User: The target is a bacterial DUF1902 domain-containing protein: MGKKAEIRLDILIKKEEDYFLAHCLQFDIVTTADTLEEVRKDIINLCRAHIEFSHEHDNLDYLFSPAPKEVWAEYLAMSKKEDCDVENTSFNDSPRMNPFTAQEVYCYA

The starting binder is a nanobody, numbered sequentially along its chain: DVQLVESGGGLVNPGGSLRLSCAASGRTFSDYSYGWFRQAPGKEREFVVAINRNGRTLDAVSLEGRFTISRDNAKNTVYLQINSLRPEDTAVYYCASRQEFYGALYRGSRQADYWGQGTLVTVSS

Predicted starting complex, target first:
Amino acid sequence: MGKKAEIRLDILIKKEEDYFLAHCLQFDIVTTADTLEEVRKDIINLCRAHIEFSHEHDNLDYLFSPAPKEVWAEYLAMSKKEDCDVENTSFNDSPRMNPFTAQEVYCYA
Amino acid sequence: DVQLVESGGGLVNPGGSLRLSCAASGRTFSDYSYGWFRQAPGKEREFVVAINRNGRTLDAVSLEGRFTISRDNAKNTVYLQINSLRPEDTAVYYCASRQEFYGALYRGSRQADYWGQGTLVTVSS
């Protein structure tokens, strides 16, 4: 079995008034949760499911749908702040789907 | 095989308000994320606002919070409240849906599985 190419994801995480929001920039997919731990888990599971679905249907045009340039600009600005965390994680769940990495950026208020 | 039907469009004065409805039929309303998009004459369809099955929402920042989405699972209906209407809000408004996983809110028009036929909102100048 040949390996699939690695997908690199950028994820912006923000604390809203009473919840957390995670935005995957390559897929333009957003999710929310009550805690940071939950939103990190949910966005990764969502990205995994999205990759799996695209692979099952052999439709790369469906897979990538980049977020608007304003979101990318916000992500880059937050990644440069000293009080923001940048975390990198790798996922290689199955030979039947692409492995992927996620760079998550979160700024404490 | 989800069907979406928008209603409530019409002619309104600047500064007024309007509420649009999107009636969903077919399977399992509660498993879907919903959103509103709009298309002004000569422009590309743009994202307005979305809601997931847990009631969390995401709106386009450029619309300054004037657009509010809600859902009524008992009536299989999604609503769009539009306040402080401006002539530039004139557009055909479309309801869209996609099966939701992990609380997803989908902002991209190419990510939608189902579309309504649209309802026209005209704001007089």

How does it sit?

Model: CDR3 follows a target strand. Binder Leu105 and Tyr102 hydrogen-bond through their backbones to target Val30 and Thr31, while Tyr102 and Ala104 rest on helical target Leu46. Salt bridges flank this stretch, from binder Arg107 to target Asp28 and from CDR2's Arg56 to target Asp34. However plausible, all structures and binding effects here are computed, not measured.

User: Is binding enhanced by Thr57→Leu + Arg110→His?

Model: No, it is predicted to be greatly diminished. Originally, Thr57 in CDR2 grazes target Tyr19, and Arg110 in CDR3 skims the target's Asp61–Ser65 stretch. The mutant has no reliable placement, and those faint contacts don't explain why. Neither edit is kept.

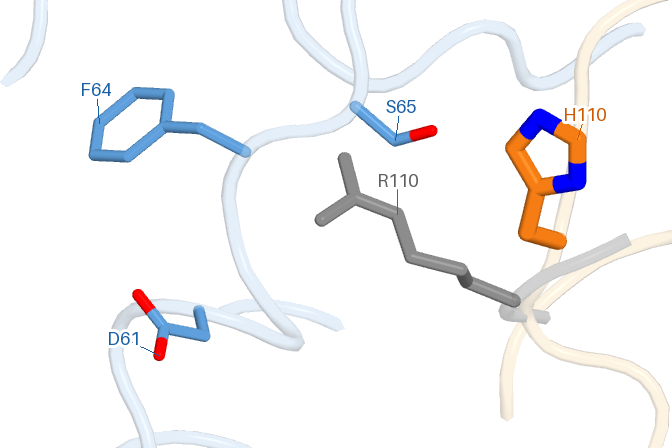
Arg110→His overlaid on the earlier pose, with the old side chain gray, the new one orange and target Asp61, Phe64 and Ser65 blue. In every panel, a dashed line is a polar contact in that particular model; the text follows the consensus of the predictions, so the two can differ.

User: Characterise the effect of Tyr106→Asp.

Model: Very unfavourable in the prediction. Binder Tyr106 lies against target Ile29, whereas the aspartate mutant finds no convincing pose. A negative charge probably suits neither that greasy neighbour nor nearby target Asp28.

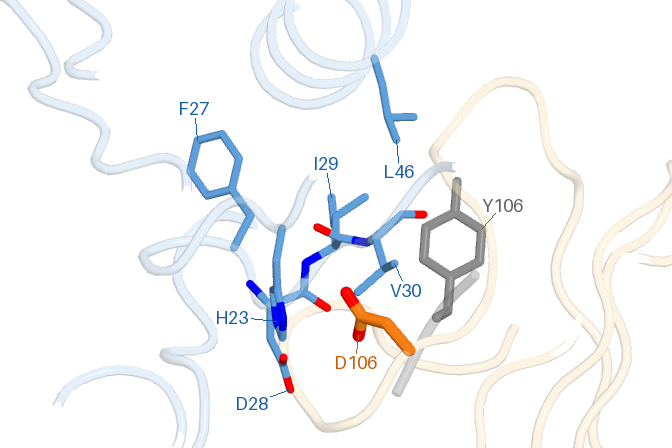
Tyr106→Asp overlaid on the earlier pose, near target Asp28, Ile29 and Val30.

User: With Gly103→Gln + Ala104→Val, would binding get stronger?

Model: No, it is expected to weaken sharply. Gly103 skirts the target's Val30–Thr32 strand and Ala104 touches target Leu46, but the mutant cannot be placed confidently. Added bulk may crowd the strand, though neither edit can be singled out.

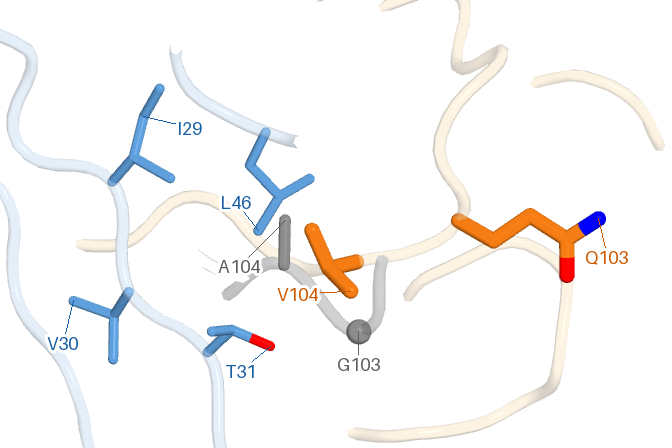
Gly103→Gln + Ala104→Val beside target Val30, Thr31 and Leu46.

User: Does Gly108→Asn undermine what the binder already does well?

Model: No, it builds on it, improving predicted binding. Glycine only brushes target Asp28. Asparagine rests against it and hydrogen-bonds to it and target Ser65, plausibly outweighing lost packing by binder Arg56 and Tyr106. This becomes the working design.

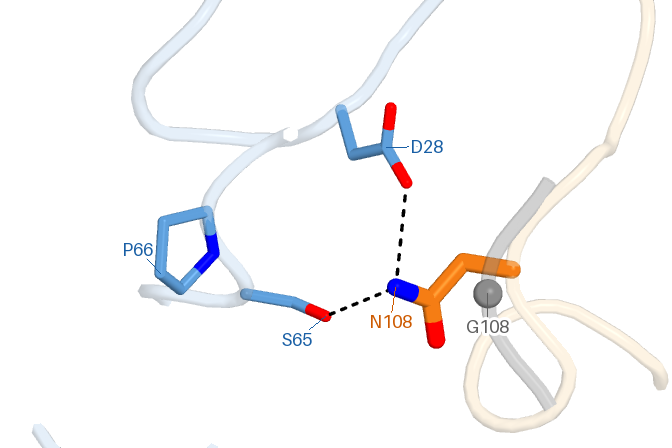
Gly108→Asn with target Asp28 and Ser65.

User: Is binding enhanced by Ala104→Leu?

Model: No, modelled binding is diminished. Leucine leaves target Leu46 for Val30 and Thr31, pairing backbones with Val30. The pose shifts, and binder Tyr102 loses its hold on target Thr31 and Asp42. The larger residue seems not to fit its present surroundings.

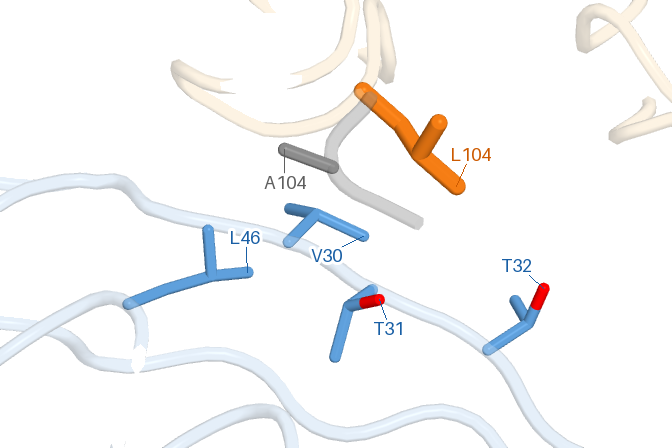
Ala104→Leu among target Val30, Thr31 and Leu46.

User: What is the effect of Asn54→Lys?

Model: Favourable: predicted binding improves. Asn54 in CDR2 has no consistent partner, but the longer, positive lysine forms a salt bridge with target Asp34, the likely source of the gain. Binder Asn52 also picks up a hydrogen bond to target Thr32. Lys54 joins the working design.

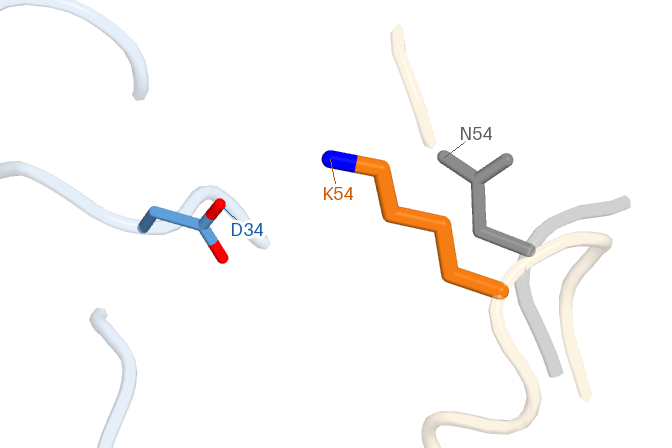
Asn54→Lys with target Asp34.

User: With Lys54 present, would Ala104→Leu strengthen binding?

Model: No, it is computed to weaken greatly. Leucine again trades target Leu46 for Val30 and Thr31. The binder shifts, breaking the newly gained Lys54 salt bridge and Asn52 hydrogen bond, which may explain the steeper cost.

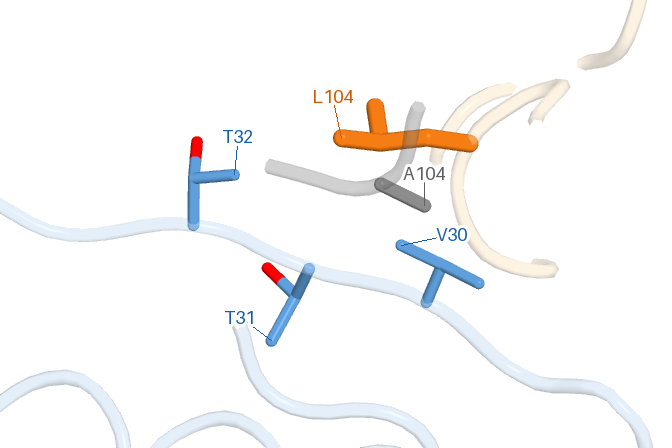
Ala104→Leu near target Val30, Thr31 and Thr32, with the old binder overlaid on the new pose.

User: Does Asn108→Pro undermine the working design?

Model: Yes, severely, by the prediction. Proline touches target Asp28 and Ser65 but cannot hydrogen-bond to them as asparagine does, and binder Arg107 and Gln111 lose contacts too. Its rigid ring may also distort the loop.

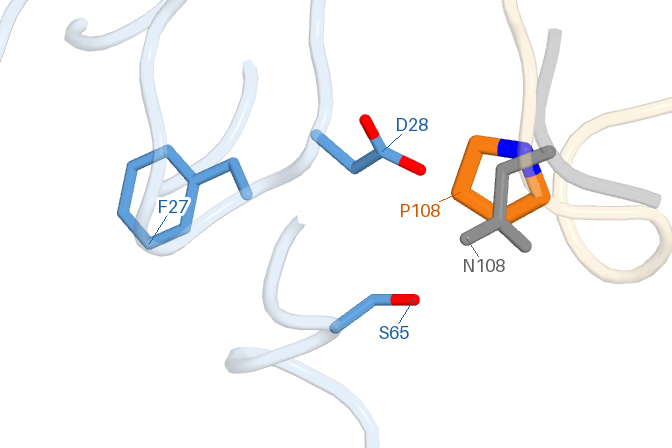
Asn108→Pro near target Phe27, Asp28 and Ser65.

User: Is binding enhanced by Ala104→Leu + Gln111→His?

Model: No, it is predicted to fall steeply. Ala104 touches target Leu46 and Gln111 bonds to the backbone of target Asp28, but the mutant has no dependable pose. Leu104 alone is already costly here, so histidine's share is unclear.

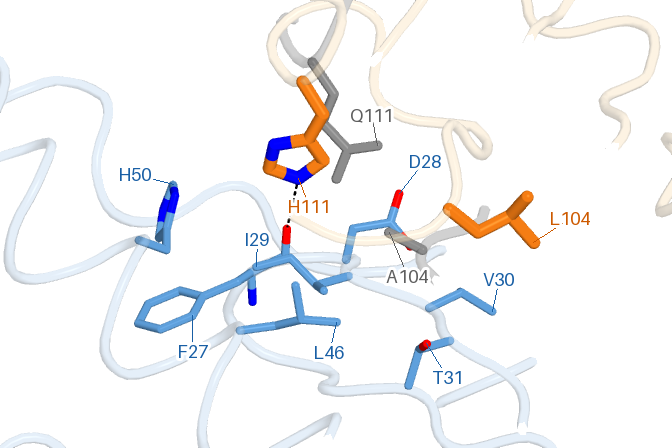
Ala104→Leu + Gln111→His near target Asp28, Leu46 and His50.

User: Characterise Ala104→Leu + Tyr106→Leu.

Model: Favourable: modelled binding improves. This time Leu104 keeps alanine's contact with target Leu46, while neither Tyr106 nor Leu106 holds the target steadily. Binder Gly103 gains a backbone pairing with target Thr32, and Leu105 packs there too. Binder Asn108 swaps its hydrogen bonds for one to the backbone of target Phe27. Shrinking residue 106 may make room for Leu104, although Leu106 is untested alone. Both enter the working design.

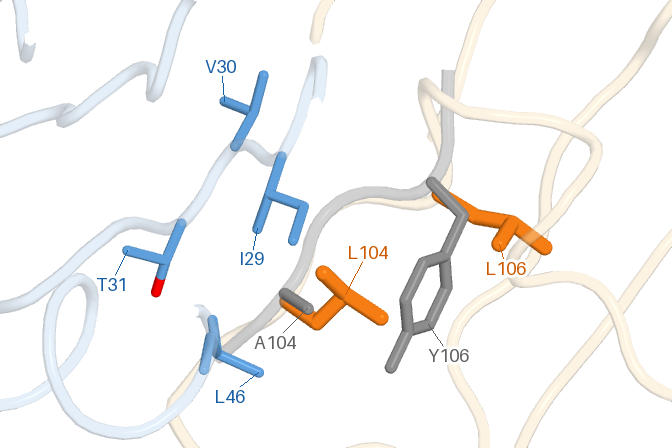
Ala104→Leu + Tyr106→Leu beside target Ile29, Val30 and Leu46.

User: If the binder carried Asn108→His, would binding get stronger?

Model: No, it is expected to stay about the same. Histidine gives up the bond to target Phe27 and only grazes target Asp28 and Ser65. Binder Gln111 regains its bond to the Asp28 backbone, perhaps offsetting losses here and elsewhere. Asn108 stays.

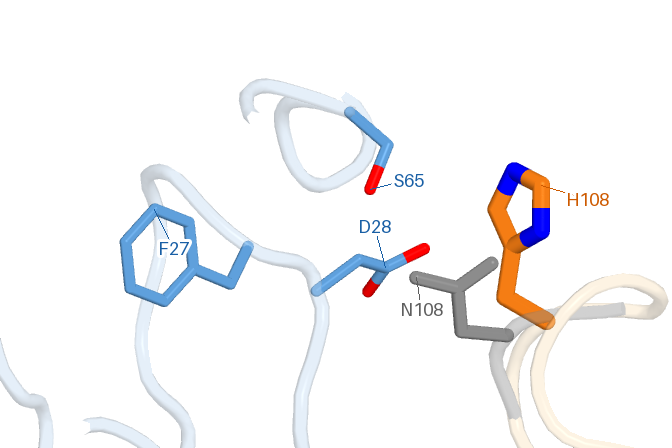
Asn108→His near target Phe27, Asp28 and Ser65.

User: Does Asn52→His undermine the working design?

Model: Yes, predicted binding drops. Asparagine hydrogen-bonds to target Thr32, which histidine hardly reaches, and binder Arg56 stops packing there. The compact amide probably matches the threonine better than a ring does.

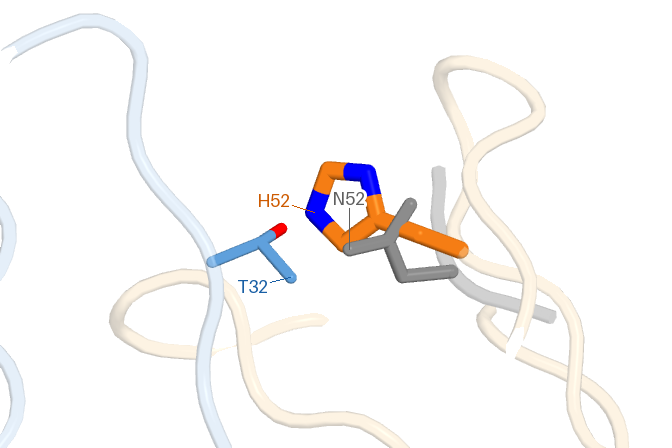
Asn52→His with target Thr32.

User: Is binding enhanced by Arg56→Trp + Leu58→Met?

Model: No, computed binding is much diminished, and the binder sits differently. Residue 56 moves from target Tyr19, Thr32 and Asp34 to Leu21 and Val30, while residue 58 moves from target Val30 to Pro68. Losing the salt bridge may contribute, but the edits cannot be separated.

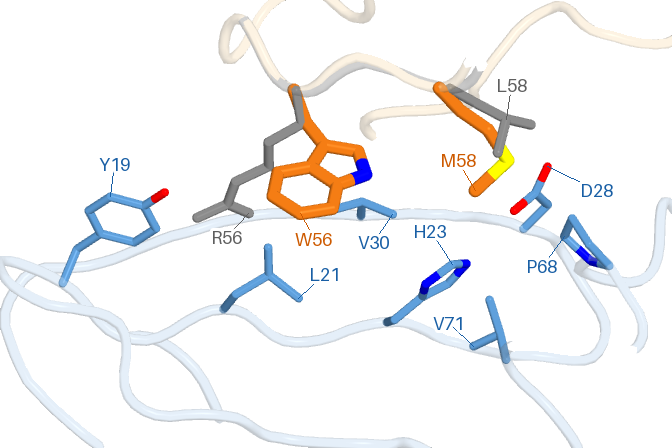
Arg56→Trp + Leu58→Met near target Tyr19, Leu21, Val30 and Pro68, with the old binder overlaid on the new pose.

User: What effect does Leu105→Arg have?

Model: A very unfavourable one is predicted. Leu105 pairs backbones with target Val30 and nestles against Val30 and Thr32. With arginine, no credible pose emerges, presumably because a long, charged side chain fits this largely nonpolar patch poorly.

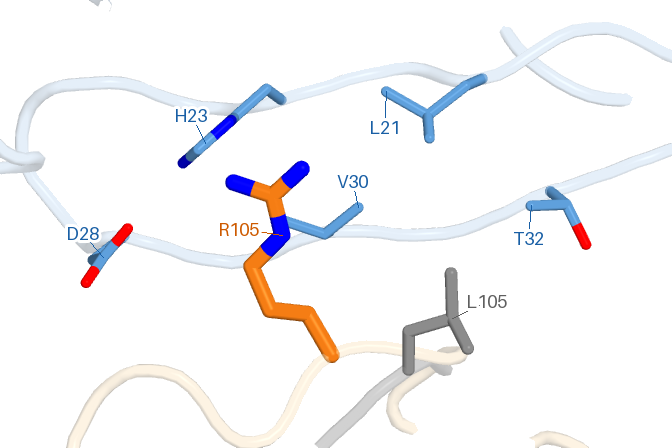
Leu105→Arg overlaid on the earlier pose, near target Leu21, Val30 and Thr32.

User: Would Leu104→Phe make binding stronger?

Model: No, modelled binding holds about level. Leucine's packing against target Leu46 gives way to glancing contacts there and along the strand, while hydrogen bonds rearrange elsewhere. With Leu106 present, the site seems to tolerate a ring without rewarding it. Leu104 stays.

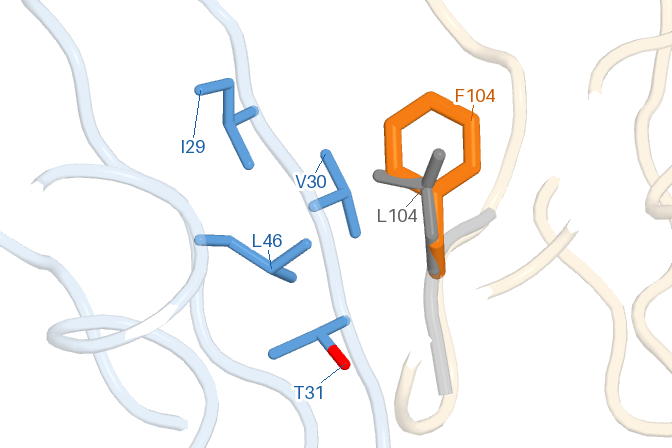
Leu104→Phe among target Ile29, Val30, Thr31 and Leu46.

User: Does Leu105→Tyr undermine the working design?

Model: Yes, heavily, according to the prediction. Tyrosine keeps leucine's contacts, also touches target Thr31 and hydrogen-bonds to target Thr32. However, binder Gly103 and Arg56 lose their hold on Thr32, and Asn108 loses target Phe27. The larger side chain may gain contacts by displacing its neighbours.

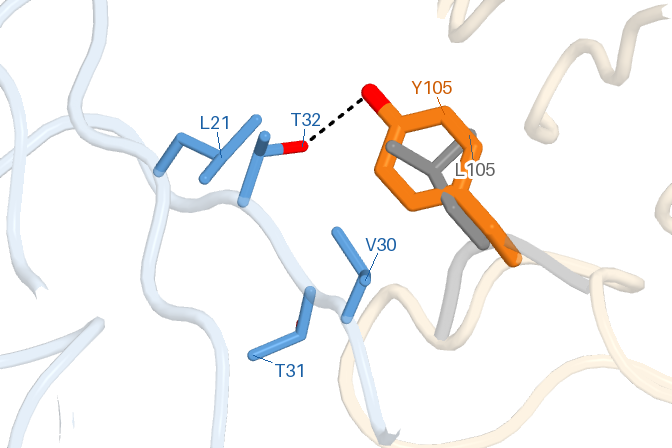
Leu105→Tyr against target Val30, Thr31 and Thr32.

User: Is binding enhanced by Arg56→Phe?

Model: No, it is predicted to diminish. Phenylalanine preserves the packing on target Tyr19 and Thr32 and adds Ala33, but cannot form the salt bridge with target Asp34. Extra packing apparently doesn't replace the charge.

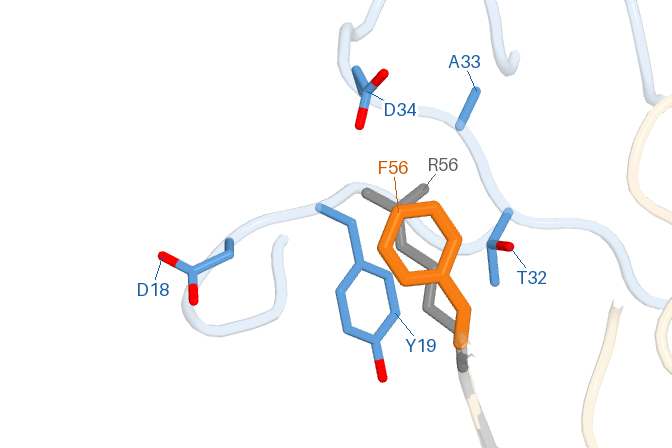
Arg56→Phe near target Tyr19, Thr32, Ala33 and Asp34.

User: Characterise the effect of Arg56→Leu.

Model: Unfavourable: computed binding suffers. Leucine also retains target Tyr19 and Thr32 while forfeiting Asp34, and a new bond from binder Gln111 to target His50 doesn't compensate. Together with phenylalanine, this suggests the salt bridge matters even with Lys54 nearby.

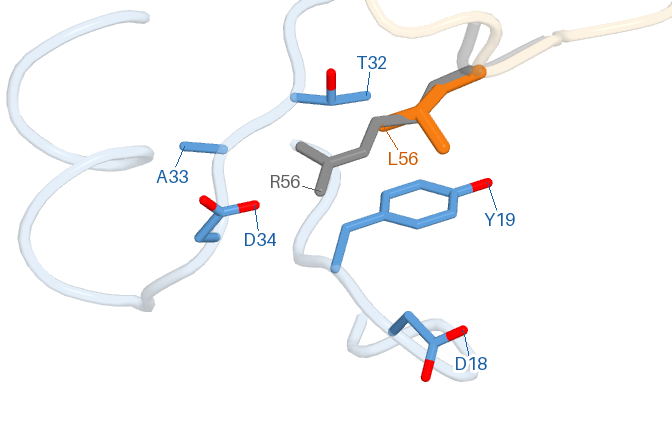
Arg56→Leu near target Tyr19, Thr32 and Asp34.

User: If the binder carried Arg110→His, would binding get stronger?

Model: No, it is expected to stay much the same, so Arg110 remains. Arginine bonds to the backbone of target Asp61 and Phe64 and leans on Tyr62 and Ser65, whereas histidine keeps only Tyr62. Those bonds seem dispensable. This casts suspicion on Thr57→Leu in the first mutant, although the background differs.

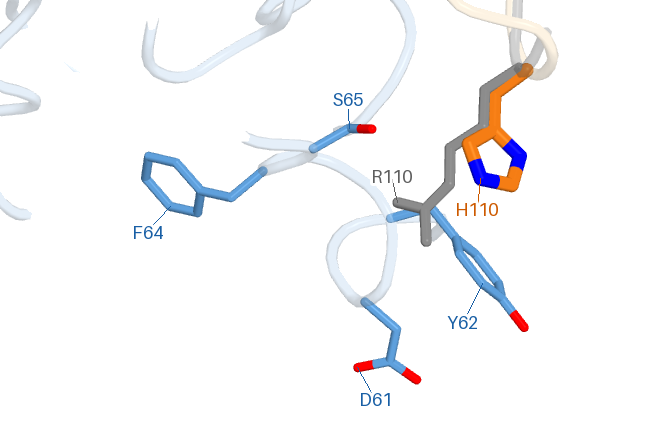
Arg110→His near target Asp61, Tyr62, Phe64 and Ser65.

User: Which design is best overall?

Model: The one carrying Asn54→Lys + Ala104→Leu + Tyr106→Leu + Gly108→Asn, with a confidently modelled interface and predicted binding far better than the start: DVQLVESGGGLVNPGGSLRLSCAASGRTFSDYSYGWFRQAPGKEREFVVAINRKGRTLDAVSLEGRFTISRDNAKNTVYLQINSLRPEDTAVYYCASRQEFYGLLLRNSRQADYWGQGTLVTVSS

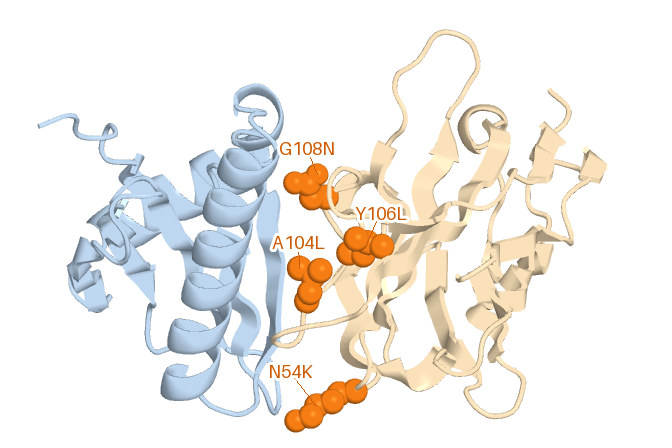
The final complex, with the target pale blue, the binder pale orange and side chains that differ from the start as orange spheres.

User: What does this target want from a binder?

Model: The predictions favour CDR3 backbone pairing along target Val30–Thr32, through binder Tyr102, Gly103 and Leu105. Position 105 prefers leucine to arginine or tyrosine. A larger hydrophobic residue at 104 suits target Leu46, but only appears to fit when Leu106 replaces tyrosine.

Around that core, they favour positive Lys54 and Arg56 facing target Asp34, the small amide of Asn52 at target Thr32, and polar asparagine, or equally histidine, at 108. Binder Arg107 bridges to target Asp28 and Leu58 covers target Val30, though neither is tested alone, while position 110 accepts histidine.

They argue against aspartate at 106, proline at 108, a hydrophobic replacement for Arg56, and bulk that gains local contacts while disturbing the strand pairing.